# Swapping side chains on a nanobody against a diatom rhodanese

The target was a rhodanese domain-containing protein from *Cylindrotheca closterium*, possibly just one domain of it.

Target sequence: MPFASIEDIKTSLENPNTVILDVRTTPEIRMSGKIEVEGHKWYQCACGPFSRDLRLNTDAWDKNAGVIVHCRSGHRSSAAKKILEGRGFENVLDGGGYSKLKKSLGLSEK

Starting nanobody (VHH): QVQLVESGGGLVQAGGSLRLSCAASGSTFDIIGEGWYRQAPGKQRELVAAIVFGEEIFYADSVKGRFTLSRDNAKNTVYLQMNSLKPEDTAVYYCNVEEYREYWGQGTQVTVSS

Computed backbone of the complex, before any changes:
């Protein structure tokens, strides 16, 4: 499954309602830090590569806004993307793995 | 609900080895991540090693090459093999499991004497 291009991710981030969804476990985030983009809300909800749902209430989210989903290496974010698309989100971008996404966004250390 | 039973801590000389065990029971089907943290006196609890489905096993830099995390799926048990132990490894070690929330063991003391 292809990851979203960095161009598409940056374009999505022009919308202030675009959110970052980290689907890694709490331990993973404690070890690496999190990808925070100024002006955008950050959410965490752990899932596995074969998860069929997210234990995250998204009912209040704008279904037309972007959701940039990422995990550690890209396997879990594809499952989360499918789940969110099933909830009616039309602009879900699979950002792939933490280290590559952080680097592509020009974020240092953290 | 998930219940965790830890074992294997103790006193060991520097350079020695210990094997920690964490047996999980209860609603274990939905577990996404399992691992070990440690907490030395006066310090924050820090992640040591973790298994997450769909990912390679995760190690803190301070333990890479010395500690090995493994899992016995039939027993729902996670092991931390700790080799080449150093006095700075002295801490209470906690088993941690994540399903939709974190579950913690009661902790097991590891003391490494010089």
């Amino acid at each position: 499954m292809p990851f979203a291009s960095i161009e598409d991710i940056k374009t999505s981030l022009e919308n202030p309602n675009t959110v970052i969804l980290d689907v890694r476990t709490t331990p993973e985030i404690r070890m690496s830090g999190k990808i925070e983009v100024e002006g955008h809300k950050w959410y965490q909800c752990a899932c596995g590569p074969f998860s069929r749902d997210l234990r995250l209430n998204t009912d209040a989210w704008d279904k037309n806004a972007g959701v940039i989903v990422h995990c550690r290496s890209g396997h879990r974010s594809s499952a989360a993307k499918k789940i969110l698309e099933g909830r009616g989100f039309e602009n879900v971008l699979d950002g792939g793995g933490y280290s590559k996404l952080k680097k592509s966004l020009g974020l240092s250390e953290k | 609900q998930v219940q965790l039973v830890e074992s294997g801590g103790g006193l060991v000389q520097a350079g020695g080895s210990l094997r920690l065990s964490c047996a999980a029971s209860g609603s274990t089907f939905d577990i996404i991540g399992e691992g070990w943290y440690r907490q030395a006196p006066g310090k924050q609890r820090e992640l040591v090693a973790a298994i997450v489905f769909g990912e390679e096993i995760f190690y803190a830099d301070s333990v890479k090459g010395r500690f090995t995390l493994s899992r016995d799926n039939a027993k729902n048990t996670v092991y931390l093999q700790m080799n080449s132990l150093k006095p700075e490894d002295t801490a209470v070690y906690y088993c941690n499991v994540e399903e939709y929330r974190e579950y913690w063991g009661q902790g097991t003391q590891v003391t490494v004497s010089s």

The target site included helical residues Thr26, Pro27, Glu28, Arg30, Met31 and Arg76, strand residue Gln44, and loop residues Thr25, Ala46 to Pro49, Ser51, Arg55, Arg72 and Ser73. Numbering is sequential along each chain, not by antibody convention.

Every structure and binding verdict here was computed, with nothing measured. Each mutant carried swaps in the nanobody and was compared with the incumbent, the best design so far. The starting design had no reliable pose on the target.

## 1. Position 53

The first mutant had aspartate in place of Phe53, a CDR2 residue with no assignable contacts. It underperformed in silico. The pose remained uncertain, leaving no structural explanation.

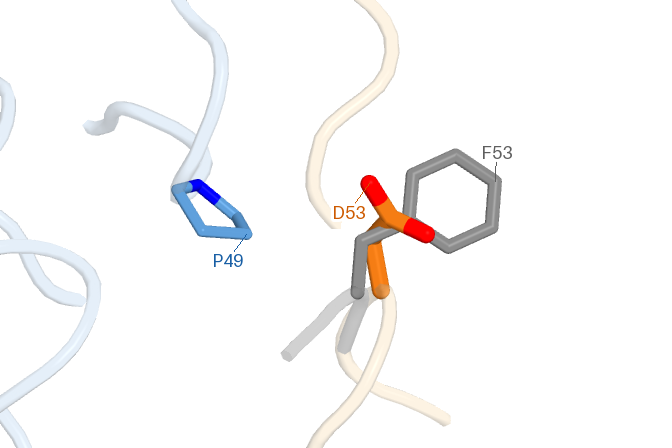
Aspartate in place of Phe53 near target Pro49, with the old side chain gray, the new one orange and target residues blue. Throughout, dashed lines are the polar contacts of just the one model drawn; a bond that most other predictions lack is treated as absent in the text.

## 2. Position 96

Next came methionine in place of Asn96, at the base of CDR3, whose partners were also unknown. Predicted binding weakened, again without a pose firm enough to interpret.

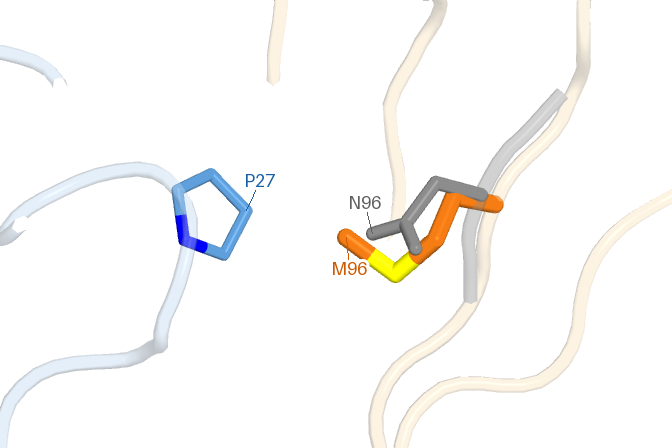
Methionine in place of Asn96, with target Pro27.

## 3. Position 102

Serine in place of Glu102 removed a CDR3 charge that had no established partner. This mutant underperformed in silico and found no settled pose, so the starting design stayed.

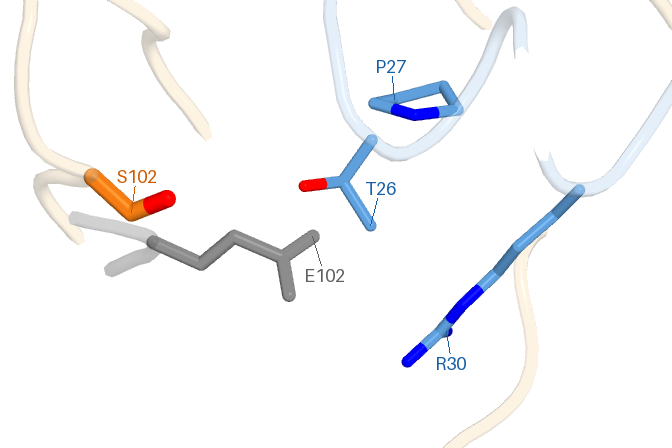
Serine in place of Glu102, with target Thr26, Pro27 and Arg30.

## 4. Positions 32 and 33

Two CDR1 swaps came together: lysine in place of Ile32 and serine in place of Gly33. Neither old residue had definable contacts.

The mutant was predicted to bind far more tightly and became the incumbent. A credible pose emerged, with Lys32 against target Ala46 and Ser33 against target Thr25 and Pro27. Lysine may have offered reach and serine a less flexible backbone, but their contributions could not be separated.

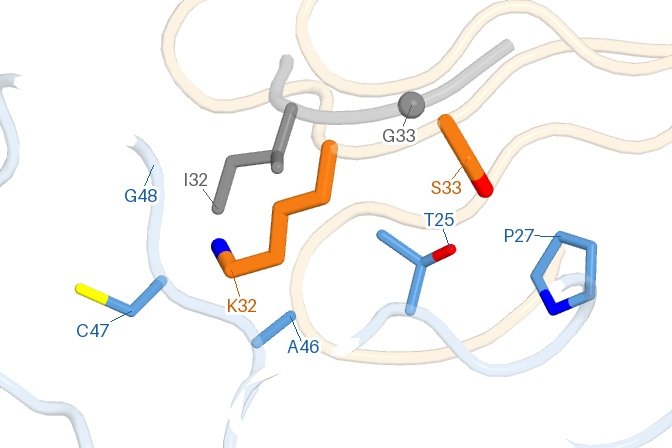
Lysine in place of Ile32 and serine in place of Gly33, with target Thr25, Pro27 and Ala46 to Gly48.

## 5. Position 98

This mutant put tyrosine in place of Glu98. The CDR3 glutamate had rested on target Thr26, hydrogen bonding to its side chain and backbone.

Predicted binding fell sharply, and the pose became unreliable. A bulky ring probably could not reproduce the carboxylate's grip on the threonine.

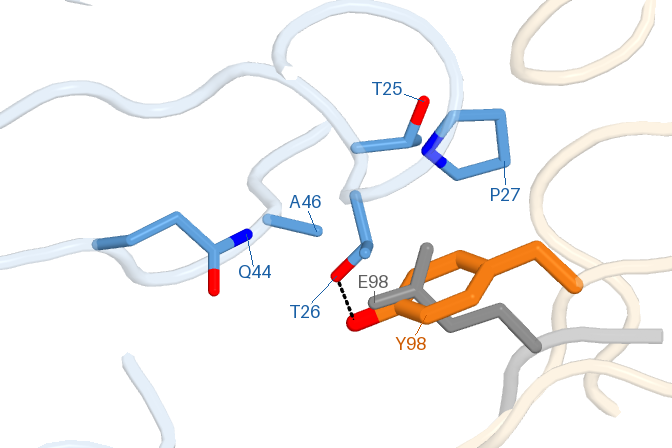
Tyrosine in place of Glu98, with target Thr25 to Pro27, Gln44 and Ala46.

## 6. Positions 33 and 53

Threonine in place of Ser33 accompanied alanine in place of Phe53. The serine had touched target Thr25 and Pro27, while the ring had covered target Thr25, Ala46 to Gly48, and Arg76.

The pair underperformed badly in silico, with no dependable pose. Crowding at 33, lost packing at 53, or both could have been responsible.

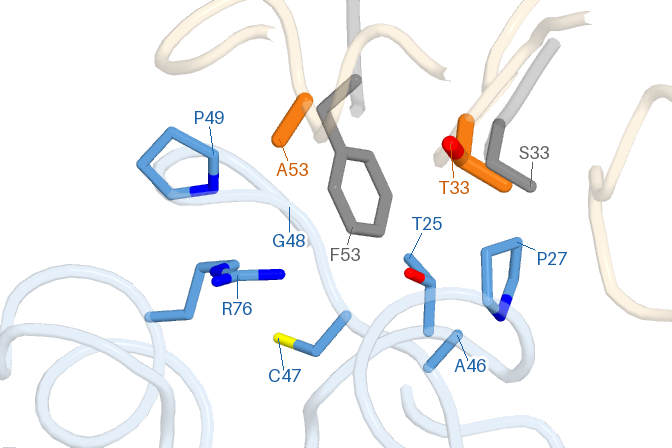
Threonine in place of Ser33 and alanine in place of Phe53, with target Thr25, Pro27, Ala46 to Pro49 and Arg76.

## 7. Position 30

Tryptophan in place of Asp30 changed a CDR1 residue that had no lasting contact with the target.

The mutant was predicted to bind more weakly. Tryptophan found no steady partner either, and the nanobody's Lys32 left target Ala46, suggesting an indirect disturbance of the loop.

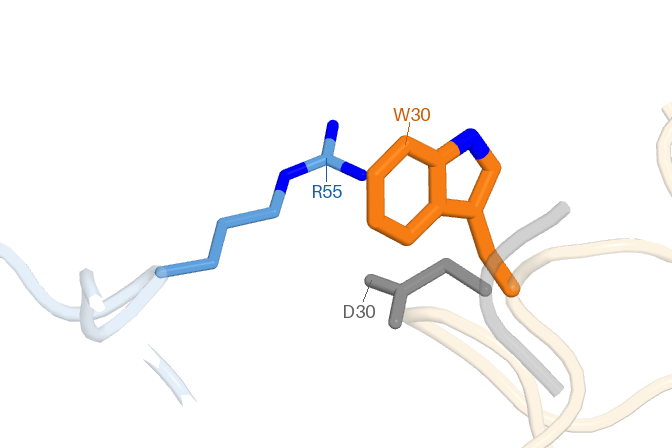
Tryptophan in place of Asp30, with target Arg55.

## 8. Positions 53 and 58

Here CDR2 received tryptophan in place of Phe53 and arginine in place of Phe58. Phe53 had spanned the target's Ala46 to Gly48 stretch, Thr25 and Arg76; Phe58 had lain on target Pro27, Glu28 and Met31.

Modelled binding was much weaker. Trp53 only grazed target Pro49 and Arg76, while Arg58 kept target Met31 but brought positive charge near target Arg72. The nanobody's Ser33, Leu47 and Ala50 all lost target Pro27. Excess bulk and repulsion were both plausible causes.

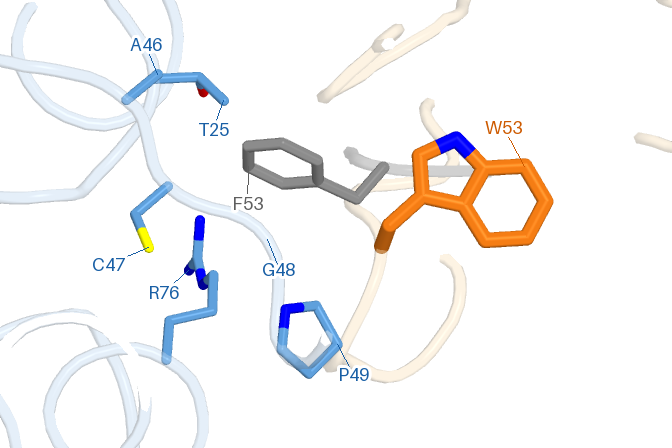
Tryptophan in place of Phe53, with target Thr25, Ala46 to Pro49 and Arg76.

## 9. Position 58

Leucine in place of Phe58 altered the side chain lying across target Pro27, Glu28 and Met31.

It outperformed the incumbent in silico and was carried forward. Leucine touched those same residues, so the contacts did not explain the gain. A smaller hydrophobic group may simply have fitted more comfortably.

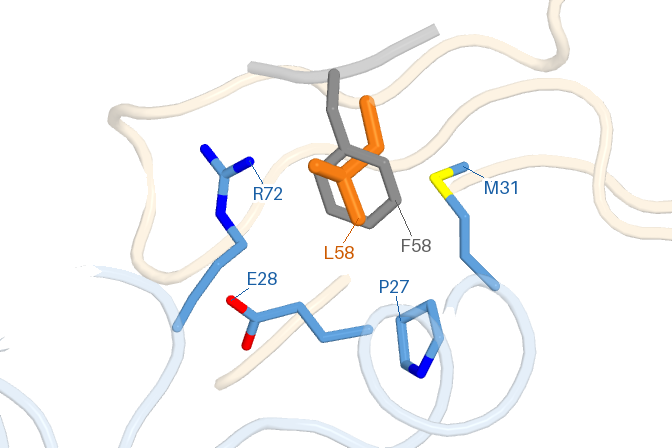
Leucine in place of Phe58, with target Pro27, Glu28, Met31 and Arg72.

## 10. Position 98

Aspartate in place of Glu98 shortened the acid that hydrogen bonded to target Thr26 through both side chain and backbone.

Weaker binding was predicted. Asp98 kept the side-chain bond but lost the backbone bond and the packing, and the nanobody's Glu102 also left that threonine. Charge alone seemed insufficient without glutamate's reach.

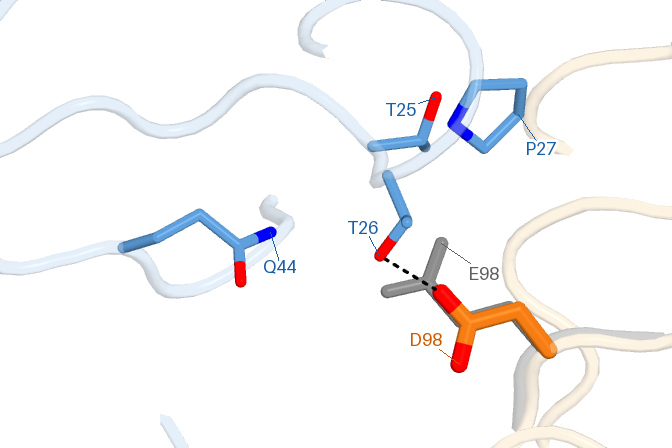
Aspartate in place of Glu98, with target Thr25 to Pro27 and Gln44.

## 11. Position 56

Glycine in place of Glu56 removed a CDR2 side chain that had formed a salt bridge with target Arg72 while sitting near the like-charged target Glu28.

Predicted binding was essentially unchanged, and the incumbent stayed. Gly56 made no steady contact. The nanobody's Glu55 gained contacts with target Ser73 and Arg76, while Phe53 lost some packing. Losing an attraction and a repulsion together may have evened out.

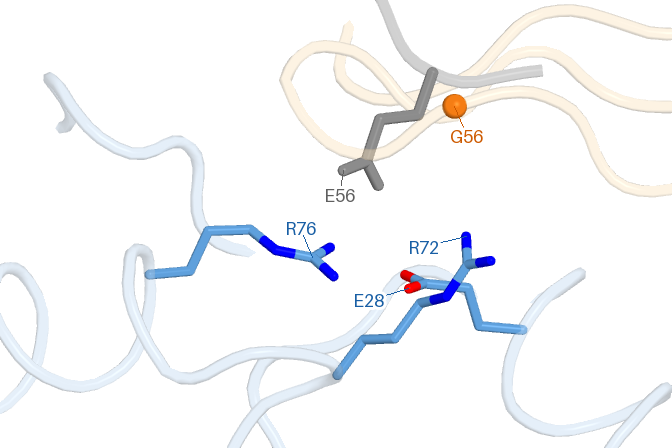
Glycine in place of Glu56, with target Glu28, Arg72 and Arg76.

## 12. Position 53

This mutant carried isoleucine in place of Phe53, whose ring had contacted target Thr25, Ala46 to Gly48, and Arg76.

It was predicted to bind more tightly and took over as incumbent. Ile53 covered a smaller patch, target Gly48 and Pro49. The nanobody's Lys32 reached target Cys47 and its Glu55 packed against target Arg72, although Glu56 lost its salt bridge. A compact side chain may have let the neighbors settle better.

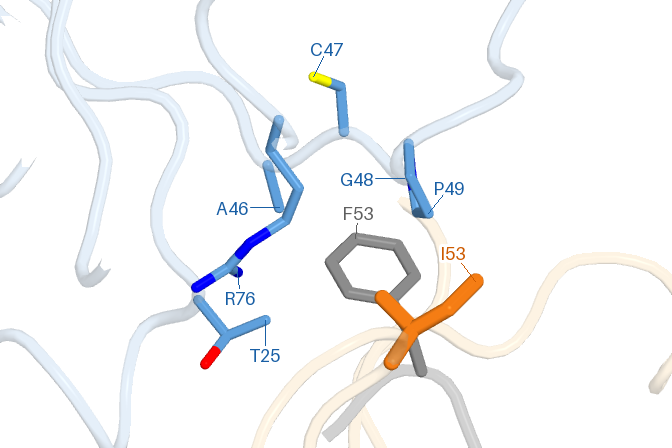
Isoleucine in place of Phe53, with target Thr25, Ala46 to Pro49 and Arg76.

## 13. Positions 52 and 55

Asparagine in place of Val52 came with serine in place of Glu55, both in CDR2. The valine had touched target Glu28. The glutamate, though near that same acid, had formed salt bridges with target Arg72 and Arg76 and a hydrogen bond with target Ser73.

The mutant underperformed in silico. Asn52 hydrogen bonded to target Thr25 and Glu28, but Ser55 held nothing steadily and Ile53 left its patch. The lost salt bridges may have outweighed the new bonds, though neither swap was tested alone.

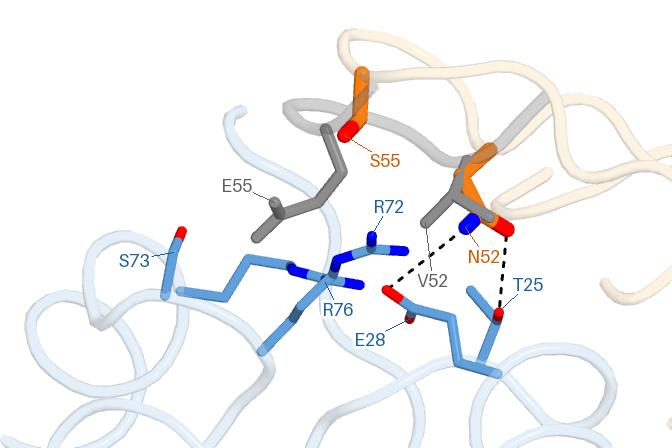
Asparagine in place of Val52 and serine in place of Glu55, with target Thr25, Glu28, Arg72, Ser73 and Arg76.

## 14. Position 102

Next was tyrosine in place of Glu102, which had packed against target Thr26 and formed a salt bridge with target Arg30.

The predicted loss of binding was large. Tyr102 touched and hydrogen bonded to the threonine, but the salt bridge vanished, as did the hydrogen bond from the nanobody's framework Tyr37 to the same arginine. The acid had probably held that arginine in position for both.

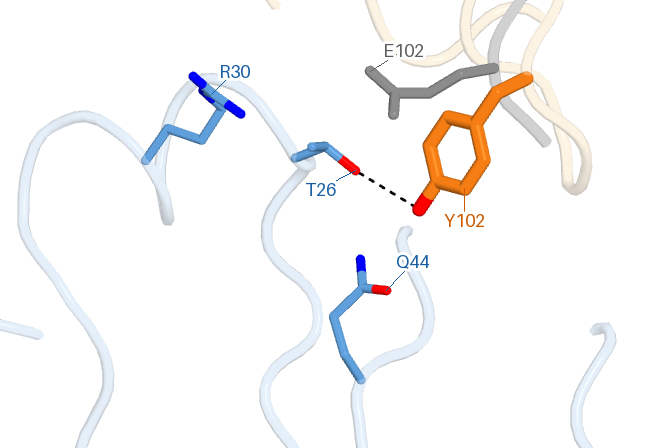
Tyrosine in place of Glu102, with target Thr26, Arg30 and Gln44.

## 15. Positions 55 and 59

Isoleucine in place of Glu55 was paired with phenylalanine in place of Tyr59. The glutamate had engaged target Arg72, Ser73 and Arg76; the CDR2 tyrosine had only brushed target Met31.

This mutant was predicted to bind more weakly. Phe59 remained peripheral, Ile55 had no steady partner, and the backbone hydrogen bond between nanobody Glu56 and target Arg72 disappeared. The missing charge was the likelier cause, though not isolated here.

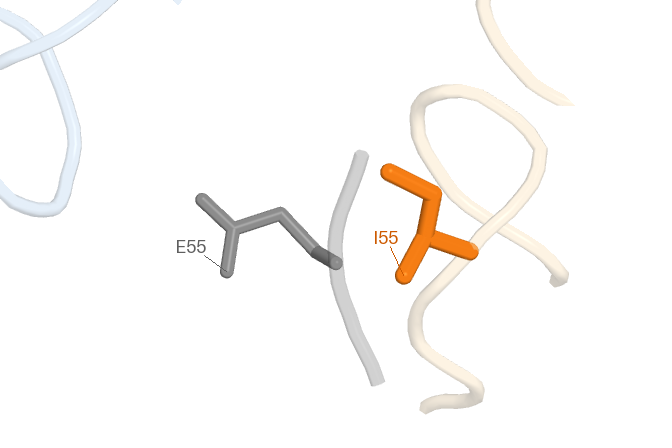
Isoleucine in place of Glu55, with the old binder overlaid on the new pose and no target residue near enough to draw.

## 16. Position 53

Tyrosine in place of Ile53 put an aromatic ring where isoleucine had met target Gly48 and Pro49.

It underperformed by a wide margin in silico. Tyr53 packed broadly and hydrogen bonded to the backbone of target Cys47 and Gly48, but the nanobody's Lys32 lost target Cys47 and its Glu55 stopped packing on target Arg72. The ring may have gained its contacts at its neighbors' expense.

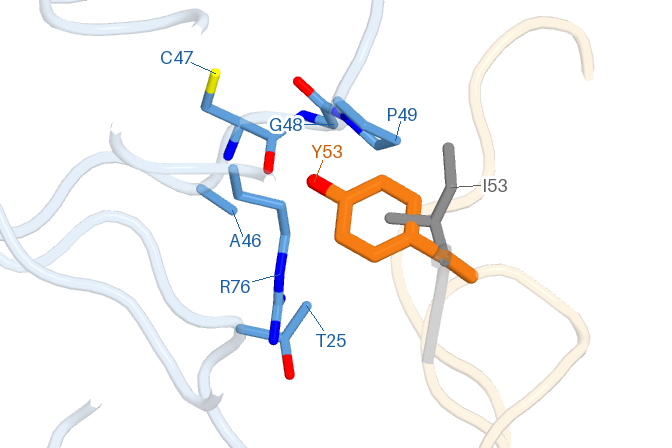
Tyrosine in place of Ile53, with target Thr25, Ala46 to Pro49 and Arg76.

## 17. Positions 52 and 102

This mutant combined glutamate in place of Val52 with asparagine in place of Glu102. The valine had rested on target Glu28, and the old glutamate had contacted target Thr26 and Arg30.

Predicted binding declined. Glu52 hydrogen bonded to target Thr25 but placed its charge beside target Glu28. Asn102 scarcely reached target Thr26, and target Arg30 lost both its salt bridge and its bond to nanobody Tyr37. Either swap could have hurt.

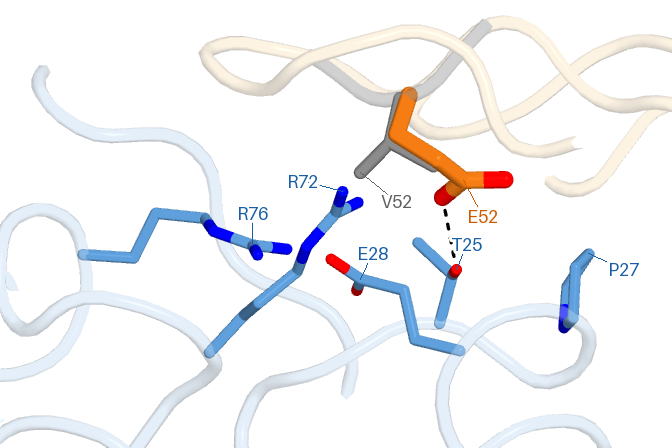
Glutamate in place of Val52, with target Thr25, Pro27, Glu28, Arg72 and Arg76.

## 18. Position 55

Leucine in place of Glu55 changed only the residue that bridged target Arg72 and Arg76 and bonded to target Ser73.

The mutant underperformed in silico. Leu55 made no lasting contact, and the nanobody's Glu56 and Leu58 both lost target Arg72. As serine and isoleucine had suggested, this positive patch appeared to need an acid.

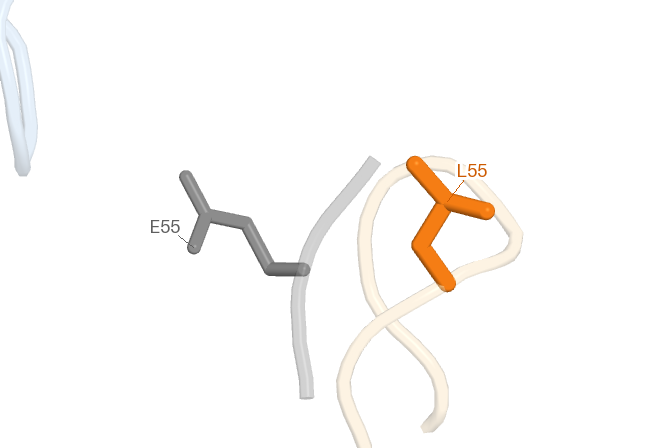
Leucine in place of Glu55, with the old binder overlaid on the new pose and no target residue near enough to draw.

## What this target wants

The best design was mutant 12, which carried Lys32, Ser33, Ile53 and Leu58. It had a well-defined modelled interface and was predicted to bind far more tightly than the start.

Final sequence: QVQLVESGGGLVQAGGSLRLSCAASGSTFDIKSEGWYRQAPGKQRELVAAIVIGEEILYADSVKGRFTLSRDNAKNTVYLQMNSLKPEDTAVYYCNVEEYREYWGQGTQVTVSS

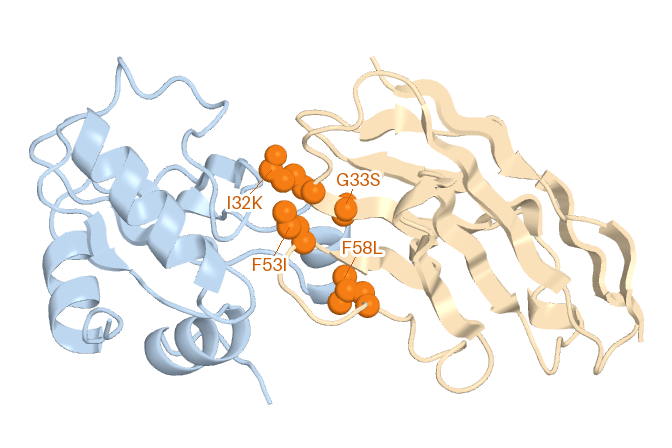
The final complex, with the target pale blue, the nanobody pale orange and side chains that differ from the start as orange spheres.

The predictions favored three nanobody glutamates: Glu55 for target Arg72, Ser73 and Arg76; Glu98, at full length, for target Thr26; and Glu102, alongside Tyr37, for target Arg30. The side chain of Glu56 appeared dispensable where it was tested.

For packing, they favored medium-sized aliphatic residues, with Ile53 on target Gly48 and Pro49, and Leu58 on target Pro27 and Met31. Lys32 and Ser33, supported only as a pair, met target Ala46 and Cys47, and target Thr25 and Pro27, respectively. The nanobody's Leu47 and Ala50 added to the cover over target Pro27.

The predictions argued against aromatic rings at nanobody positions 30, 53, 98 and 102, and against neutralizing 55 or 102. More tentatively, since these came in double swaps, they disfavored positive charge at 58 and polar or acidic residues at 52. Extra hydrogen bonds did not help when the existing network was lost in making them.